Side-chain changes in a minibinder against an Oceanospirillaceae dehydrogenase

The target is a dehydrogenase from Oceanospirillaceae, or possibly one domain of it.

Target sequence: MTDFYTYHLNLMKLAYNNLIKQPPFNDPAISADDAEFLEQFEALTKGFEKNETWAYEEGQLILSRLVRAYPHLVHLVARDLFWLFGGDCLHHMADEELERFAELDEARAEAERKGEPFDYLSERTRRFN

Starting binder sequence: SREEVEAAYMEARIVIYGQFDADLDAALESGEATWEDYTQIKDDYVQSLREAKADYEEALAAL

The two are predicted to dock like this:
Amino acid sequence: MTDFYTYHLNLMKLAYNNLIKQPPFNDPAISADDAEFLEQFEALTKGFEKNETWAYEEGQLILSRLVRAYPHLVHLVARDLFWLFGGDCLHHMADEELERFAELDEARAEAERKGEPFDYLSERTRRFN
Amino acid sequence: SREEVEAAYMEARIVIYGQFDADLDAALESGEATWEDYTQIKDDYVQSLREAKADYEEALAAL
Repeated sequence: MTDFYTYHLNLMKLAYNNLIKQPPFNDPAISADDAEFLEQFEALTKGFEKNETWAYEEGQLILSRLVRAYPHLVHLVARDLFWLFGGDCLHHMADEELERFAELDEARAEAERKGEPFDYLSERTRRFN
Repeated sequence: SREEVEAAYMEARIVIYGQFDADLDAALESGEATWEDYTQIKDDYVQSLREAKADYEEALAAL
């Protein structure tokens, strides 16, 4: 069983590890602005791991910056994270994809209201196939 | 005409995008929004898109 928290945390760690292997982040002469982005992404991951409420706002800003400043790297970040943090990039998700994420959110909320466990990985996998 | 129906649908979607952006900006600026508040804003966005598509399909069928 993989809960909502662990599922998304694993995706964030994967995204970070992939990003640091790509230009401009793999350049020994990395600019201050690019280095700041990586530091913010790492801080976001740690904040989300601690369930900090500020992580949503920071995640929104970081993903918006990724789309505007690093469009060639957007494919390295799972769509789930764009839905999780939301933002202007949701304008570019297909309606069917948005509906699947919204339905998954509703199912999790329903299970929580009933006090039932919710195997997020299993439900996510079933709904996105 | 079909062109008028398509234009109305695109305009409706632009309005929905703007409303989502405004709701999200307001929540972020408040400094007090919860994860549940952000989820509701996204759910409202998806619901608005569903309604716009239903209206579009109805208008197409009436041609």

Every structure and every effect on binding described here comes from computational prediction, not from measurement.

In the first step, the triple substitution D21→Q + Y38→F + R50→N greatly reduces the binder's predicted affinity for the target. In the starting design, D21 on the first helix hydrogen-bonds to target H91. On the second helix, Y38 rests against target Y56 and R50 forms a salt bridge with target E99. The variant cannot be placed reliably, so its contacts are unknown. Neutral asparagine cannot keep a salt bridge, but any of the three changes could contribute. The starting design remains the incumbent, the best design so far and the basis for the next step.

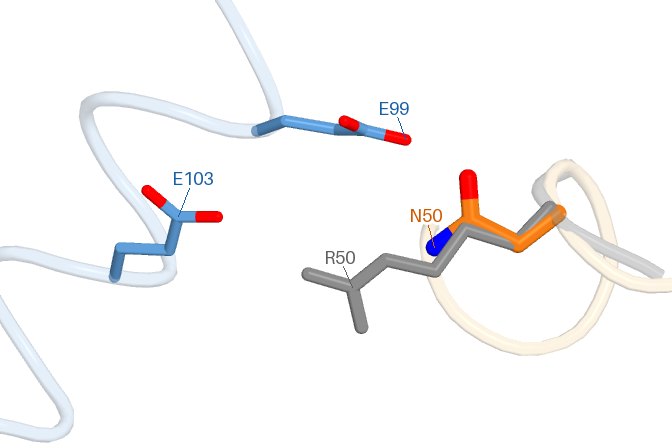
R50→N near target E99 and E103, with the variant laid onto the earlier design's pose; in close-ups the old side chain is gray, the new one orange and target residues blue. Dashes in these pictures mark polar contacts in a single prediction; the description keeps to bonds found in a majority of the models.

In the W35→Q variant, predicted recognition of the target is poorer than in the incumbent. Binder W35, on the second helix, spreads its indole across target F48, A55, Y56, L84 and F85. Glutamine keeps Y56 and reaches target F4 but gives up the rest of this hydrophobic patch, a plausible cost in this background. The change is dropped.

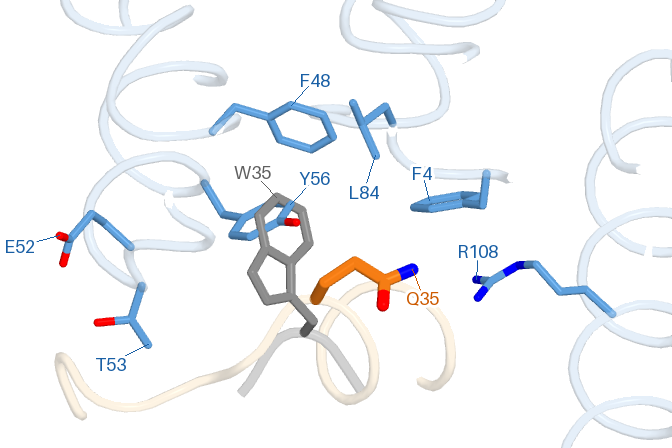
W35→Q among target F4, F48, E52, T53, Y56, L84 and R108.

The F20→G + D21→N + Y38→A mutation severely compromises computed affinity. Binder F20, on the first helix, normally covers target G87 and L90, while D21 and Y38 engage target H91 and Y56. No dependable arrangement emerges for the variant. It lacks two aromatic rings, and glycine tends to destabilize a helix, but the individual effects cannot be separated. The incumbent stands.

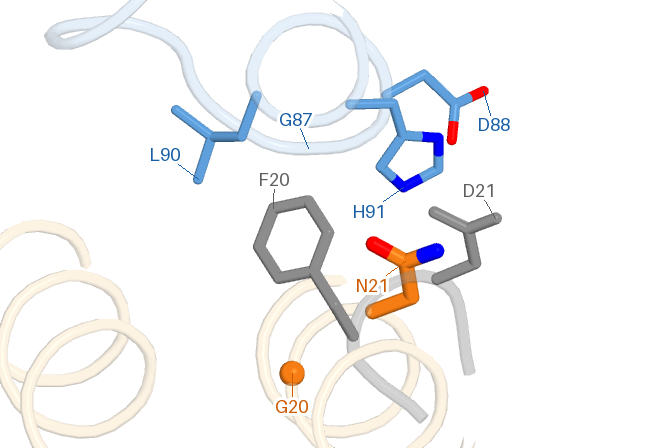
D21→N and F20→G beside target G87, D88, L90 and H91.

Due to V46→M, the modelled interaction is badly undermined. This valine on the binder's second helix fits among target W83, L98 and A102. Methionine is also hydrophobic but longer, and it may overfill the space, although the variant's position is too uncertain to confirm this. Valine stays.

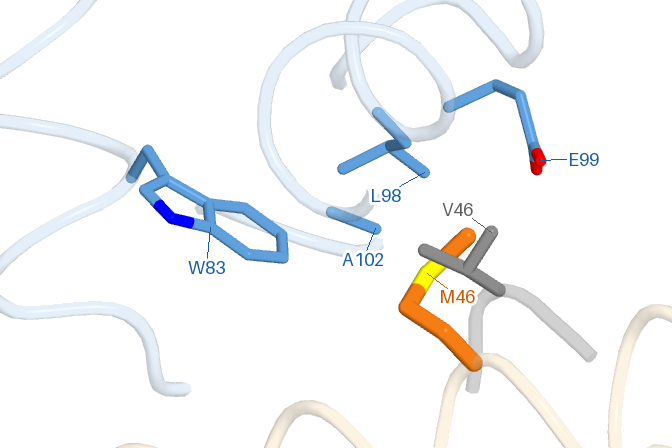
V46→M with target W83, L98, E99 and A102.

The complex formed by the target and the binder bearing L24→Y is predicted to be about as tight as with the incumbent. Leucine, on the first helix, touches target Q60 and G87. Tyrosine lies along the target loop at G86 and G87 and hydrogen-bonds to the backbone of target F85. The exchange of contacts appears to be an even one, and the change is not adopted at this step.

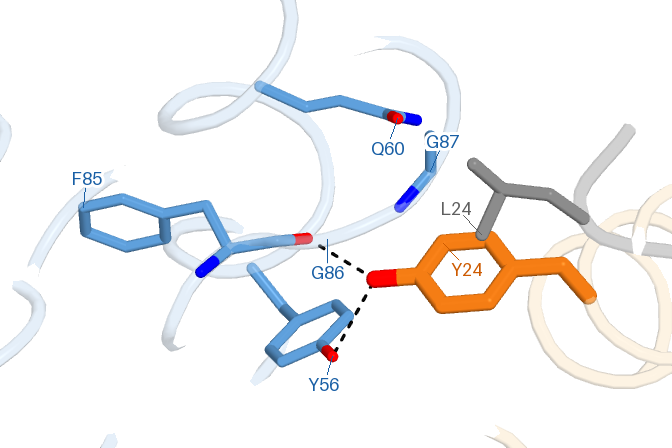
L24→Y near target Y56, Q60, F85, G86 and G87.

The Y45→F substitution greatly enhances predicted affinity for the target. The tyrosine, on the binder's second helix, only grazes target L90, H91 and L98, whereas phenylalanine settles against L98. The two differ by a hydroxyl, which is costly to bury without a hydrogen-bond partner, so its removal probably suits this leucine-lined surface. Elsewhere, binder L24 leaves target G87, and binder E36 approaches the like-charged target E112. This variant becomes the incumbent.

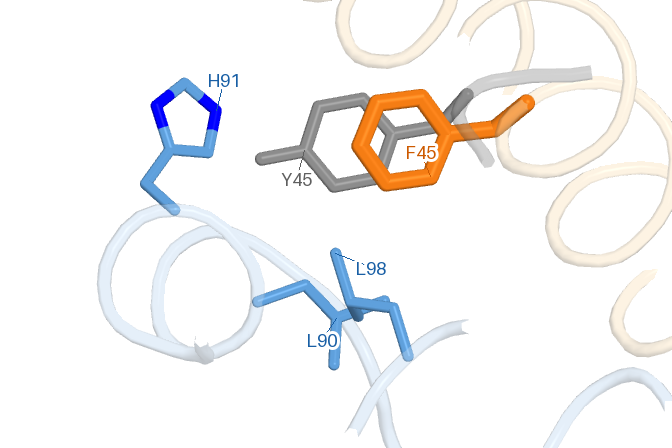
Y45→F facing target L90, H91 and L98.

In the W35→V variant, computed recognition is poorer than in the new incumbent. Like glutamine earlier, valine touches target F4 and Y56 and forfeits the indole's contacts with target F48, A55, L84 and F85. The binder's first helix also adjusts: L24 moves from target Y56 to Q60 and G87, and L28 reaches target Q60. These contacts apparently do not make up for the lost ring, and the change is set aside.

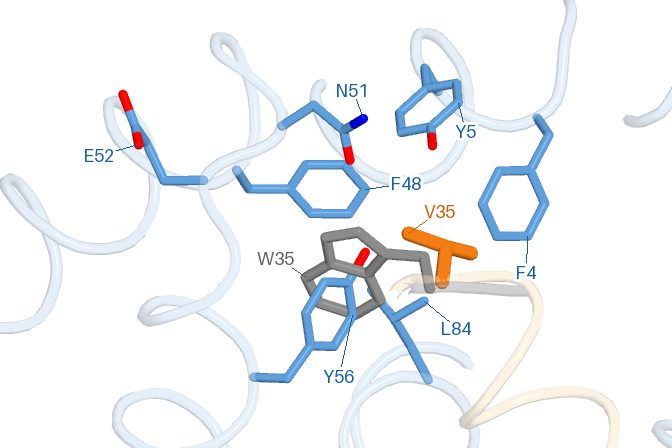
W35→V among target F4, Y5, F48, N51, E52, Y56 and L84.

The V46→A mutation compromises predicted affinity. Alanine loses valine's contact with target W83 and scarcely reaches target L98 and A102. Together with the methionine result, this suggests a site selective for size and shape, where the shorter side chain leaves a gap and the longer one fits poorly. Valine is retained.

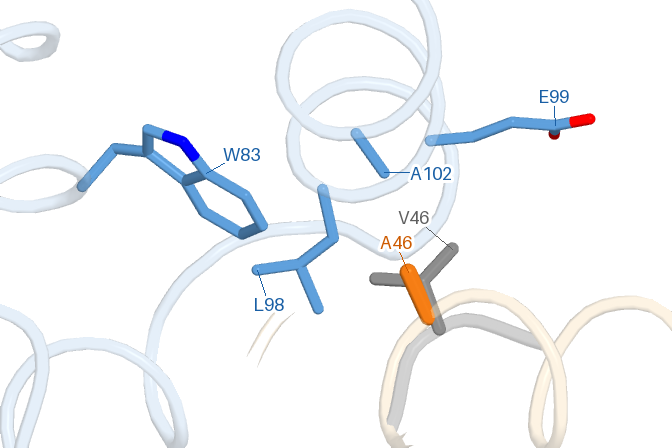
V46→A with target W83, L98, E99 and A102.

Due to Y38→V, the computed interaction is severely undermined. Valine still touches target Y56, but a small branched group offers less surface than an aromatic ring. Farther along the helix, binder R50 loses its packing and salt bridge with target E99, which now meets binder V46. The tyrosine may therefore help set how the whole second helix lies on the target. The incumbent is unchanged.

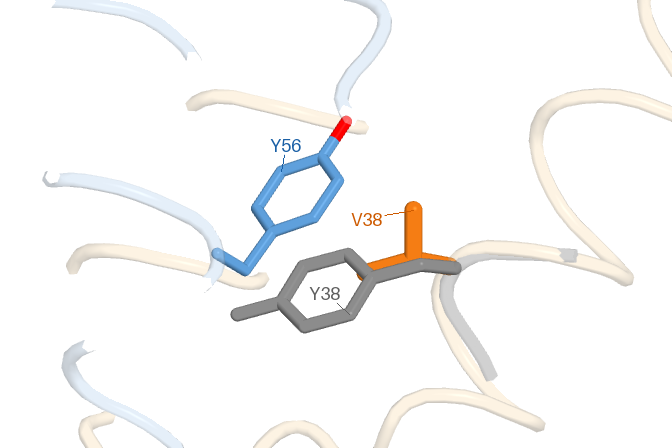
Y38→V next to target Y56.

With the binder bearing T39→I, the modelled complex is likely no different in strength from the incumbent's. Threonine, on the second helix, sits against target D105. Isoleucine keeps that contact and adds target F4. The extra nonpolar contact brings no evident benefit, so threonine remains.

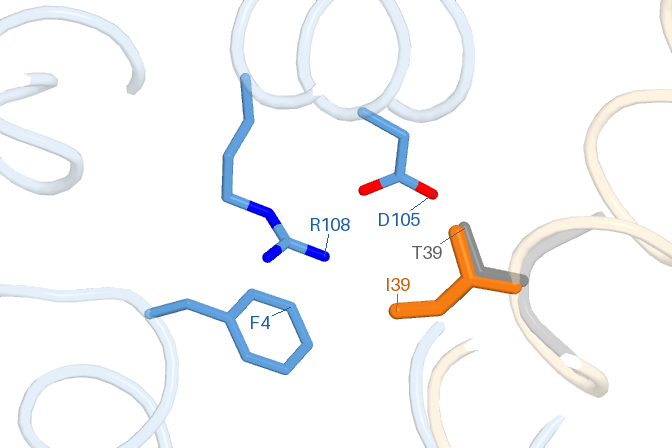
T39→I near target F4, D105 and R108.

The E36→F substitution is essentially neutral with respect to predicted affinity. It removes a negative charge on the second helix from the vicinity of target E112, but phenylalanine finds no lasting partner. The repulsion was presumably minor, as it can be between flexible side chains in water. The change is not kept.

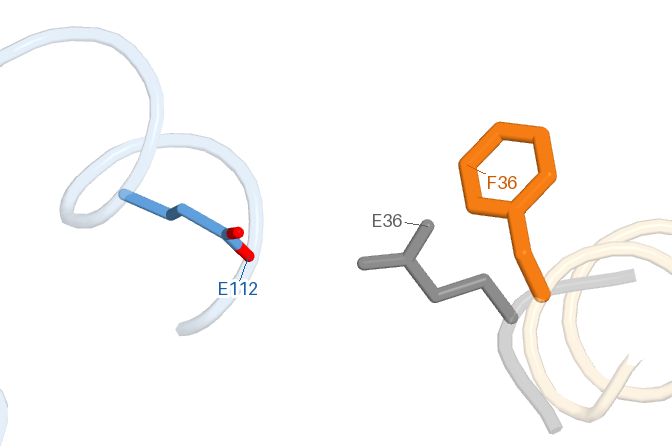
E36→F with target E112.

In the K42→Y variant, predicted recognition is far poorer than in the incumbent. This lysine on the second helix hydrogen-bonds to the backbone of target W83 and L84 and lies against target W83 and L90. An ammonium group on a slender chain suits the carbonyls exposed near the end of a helix, and a rigid, uncharged ring probably cannot take its place. The variant yields no trustworthy geometry to check this against. Lysine stays.

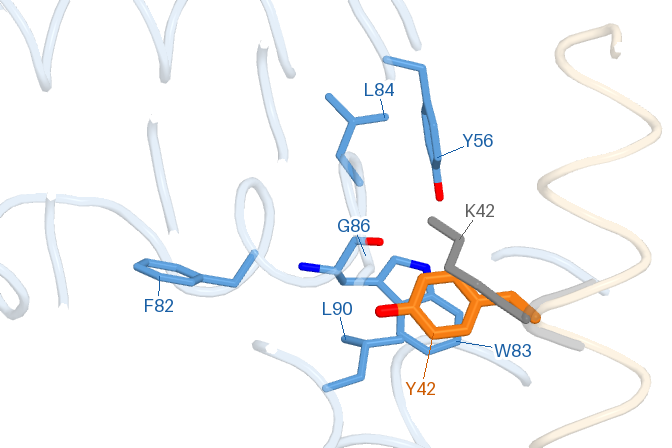
K42→Y, with the variant laid onto the earlier design's pose, among target Y56, F82, W83, L84, G86 and L90.

The Y17→S mutation largely spares computed affinity. Tyrosine, on the first helix, leans on target H91, which serine hardly reaches. Binder F20 picks up contact with H91 and may compensate, although binder L24 loses target Y56 and binder F45 loses target L98. The ring at position 17 seems dispensable, but with no gain the incumbent holds.

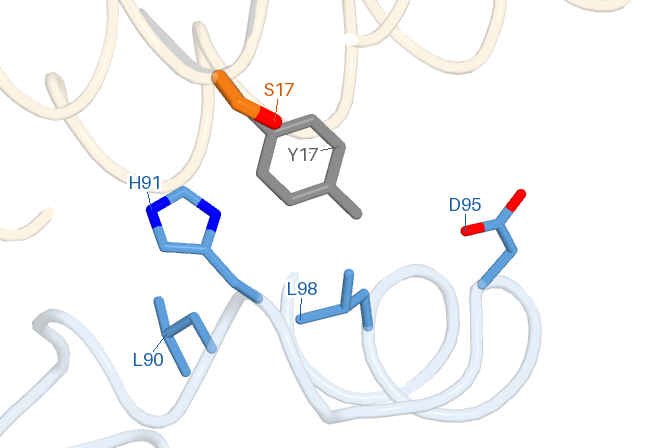
Y17→S near target L90, H91, D95 and L98.

Due to D21→Y + L28→M + E36→N, the predicted interaction is undermined. Binder Y21 preserves the hydrogen bond to target H91 and adds packing against target G87, D88 and H91. M28, on the first helix, keeps leucine's contact with target E57 and adds target Y56, while binder N36 has no stable partner. Despite the added packing, binder R50 loses its salt bridge to target E99 as binder V46 meets that glutamate. The same pattern accompanied Y38→V and may signal an unfavorable shift, though no single change can be blamed. None is carried forward.

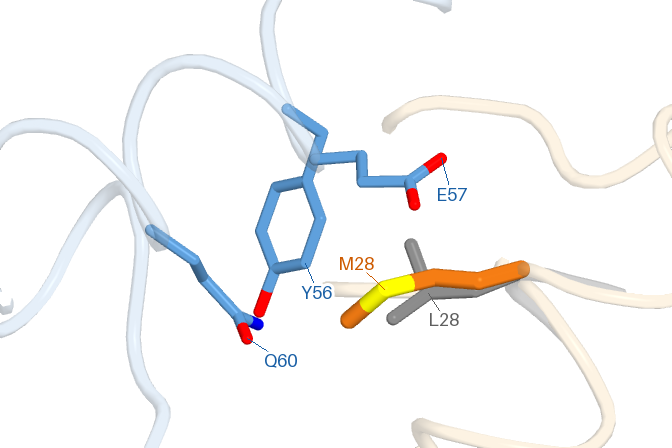
L28→M beside target Y56, E57 and Q60.

The complex with the binder bearing D43→L is predicted to be much tighter than with the incumbent. Aspartate, on the second helix, holds a negative charge close to target D105. Leucine removes that charge and lies against target A102, D105 and E106. Relief of repulsion and new packing probably both contribute, since even an acidic helix offers aliphatic carbon for a nonpolar side chain to cover. The variant, with both F45 and L43, becomes the incumbent.

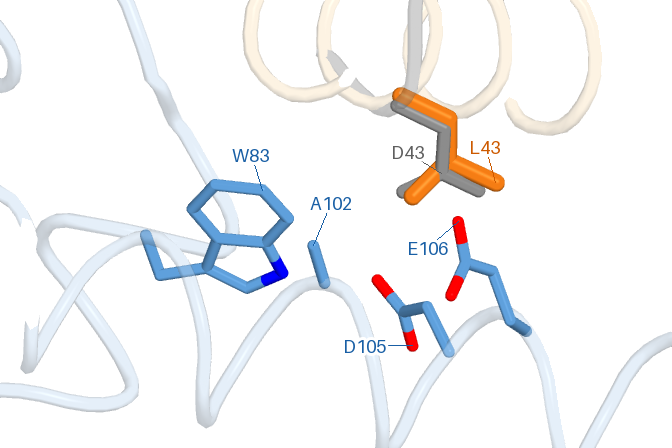
D43→L facing target W83, A102, D105 and E106.

The F20→L substitution is about neutral with respect to computed affinity. Leucine keeps phenylalanine's contact with target L90 and loses the one with target G87. A smaller hydrophobic group thus appears sufficient here, but it offers no advantage, and phenylalanine remains.

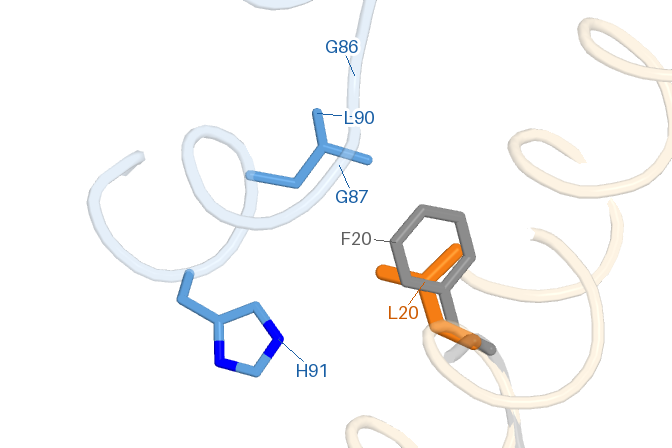
F20→L near target G86, G87, L90 and H91.

In the W35→Q variant of the present incumbent, predicted recognition is roughly equal to that of its parent. Glutamine again touches target F4 and Y56 in place of the broader patch under the indole, and binder F20 loses target G87. The same change was unfavorable in the starting design, and its own contacts do not explain the difference. Perhaps binder F45 and L43 now hold the second helix well enough for tryptophan to matter less. The incumbent is unchanged.

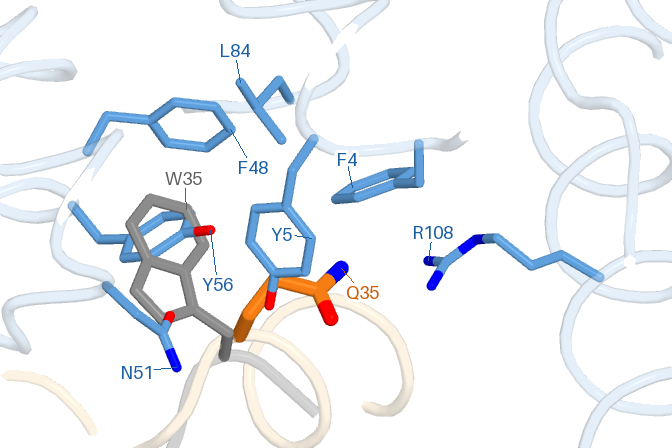
W35→Q among target F4, Y5, F48, N51, Y56, L84 and R108.

The L24→Y + L28→N + W35→Q mutation boosts predicted affinity. Where binder L24 touched target Y56, tyrosine covers target Q60, F85, G86 and G87 and hydrogen-bonds to the F85 backbone. Binder N28 retains the contact with target E57 and adds a hydrogen bond to target Q60. Binder Q35 again trades the indole's patch for target F4 and Y56, and binder F45 gains target L90. W35→Q alone was neutral in this background, L24→Y was neutral in the starting one, and L28→N is untested alone, so the credit belongs to the combination. All three changes are kept.

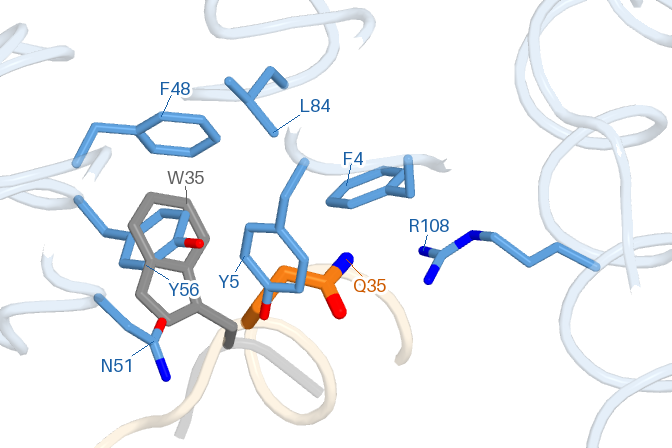
W35→Q in the triple variant, with target F4, Y5, F48, N51, Y56, L84 and R108.

The best design overall carries L24→Y + L28→N + W35→Q + D43→L + Y45→F. It is predicted to bind far better than the starting design, and its interface is modelled with confidence.

Final binder sequence: SREEVEAAYMEARIVIYGQFDADYDAANESGEATQEDYTQIKLDFVQSLREAKADYEEALAAL

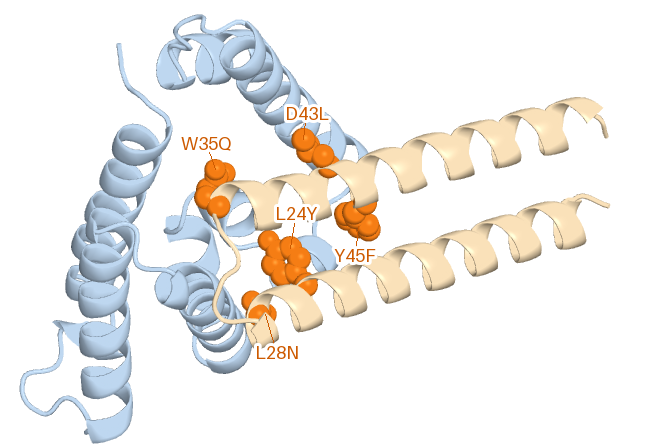
The whole final complex, with the target pale blue, the binder pale orange and the side chains that differ from the start as orange spheres.

Against this target, the predictions favor a binder anchored by its second helix. They call for an aromatic ring at 38 against target Y56, lysine at 42 to bond with the backbone of target W83 and L84, and a valine-sized group at 46 among target W83, L98 and A102. The largest computed gains come from removing polar groups: leucine in place of aspartate at 43, opposite target D105, and phenylalanine in place of tyrosine at 45, against target L90 and L98. Arginine at 50, which pairs with target E99 and E106 in the final model, looks worth keeping, although it is never changed alone.

On the first helix, the favored design has R13 paired with target D95 and D21 bonded to target H91. Tyrosine at 24 along the target's glycine loop and asparagine at 28 beside target Q60 are favored as a set with glutamine at 35. Binder positions 17, 20, 36 and 39 tolerate the single changes tried.

The predictions argue against an acid at 43, a ring hydroxyl at 45, a longer or shorter side chain at 46, tyrosine at 42 and a small residue at 38. They also disfavor giving up tryptophan at 35 before the rest of the second helix is well matched to the target.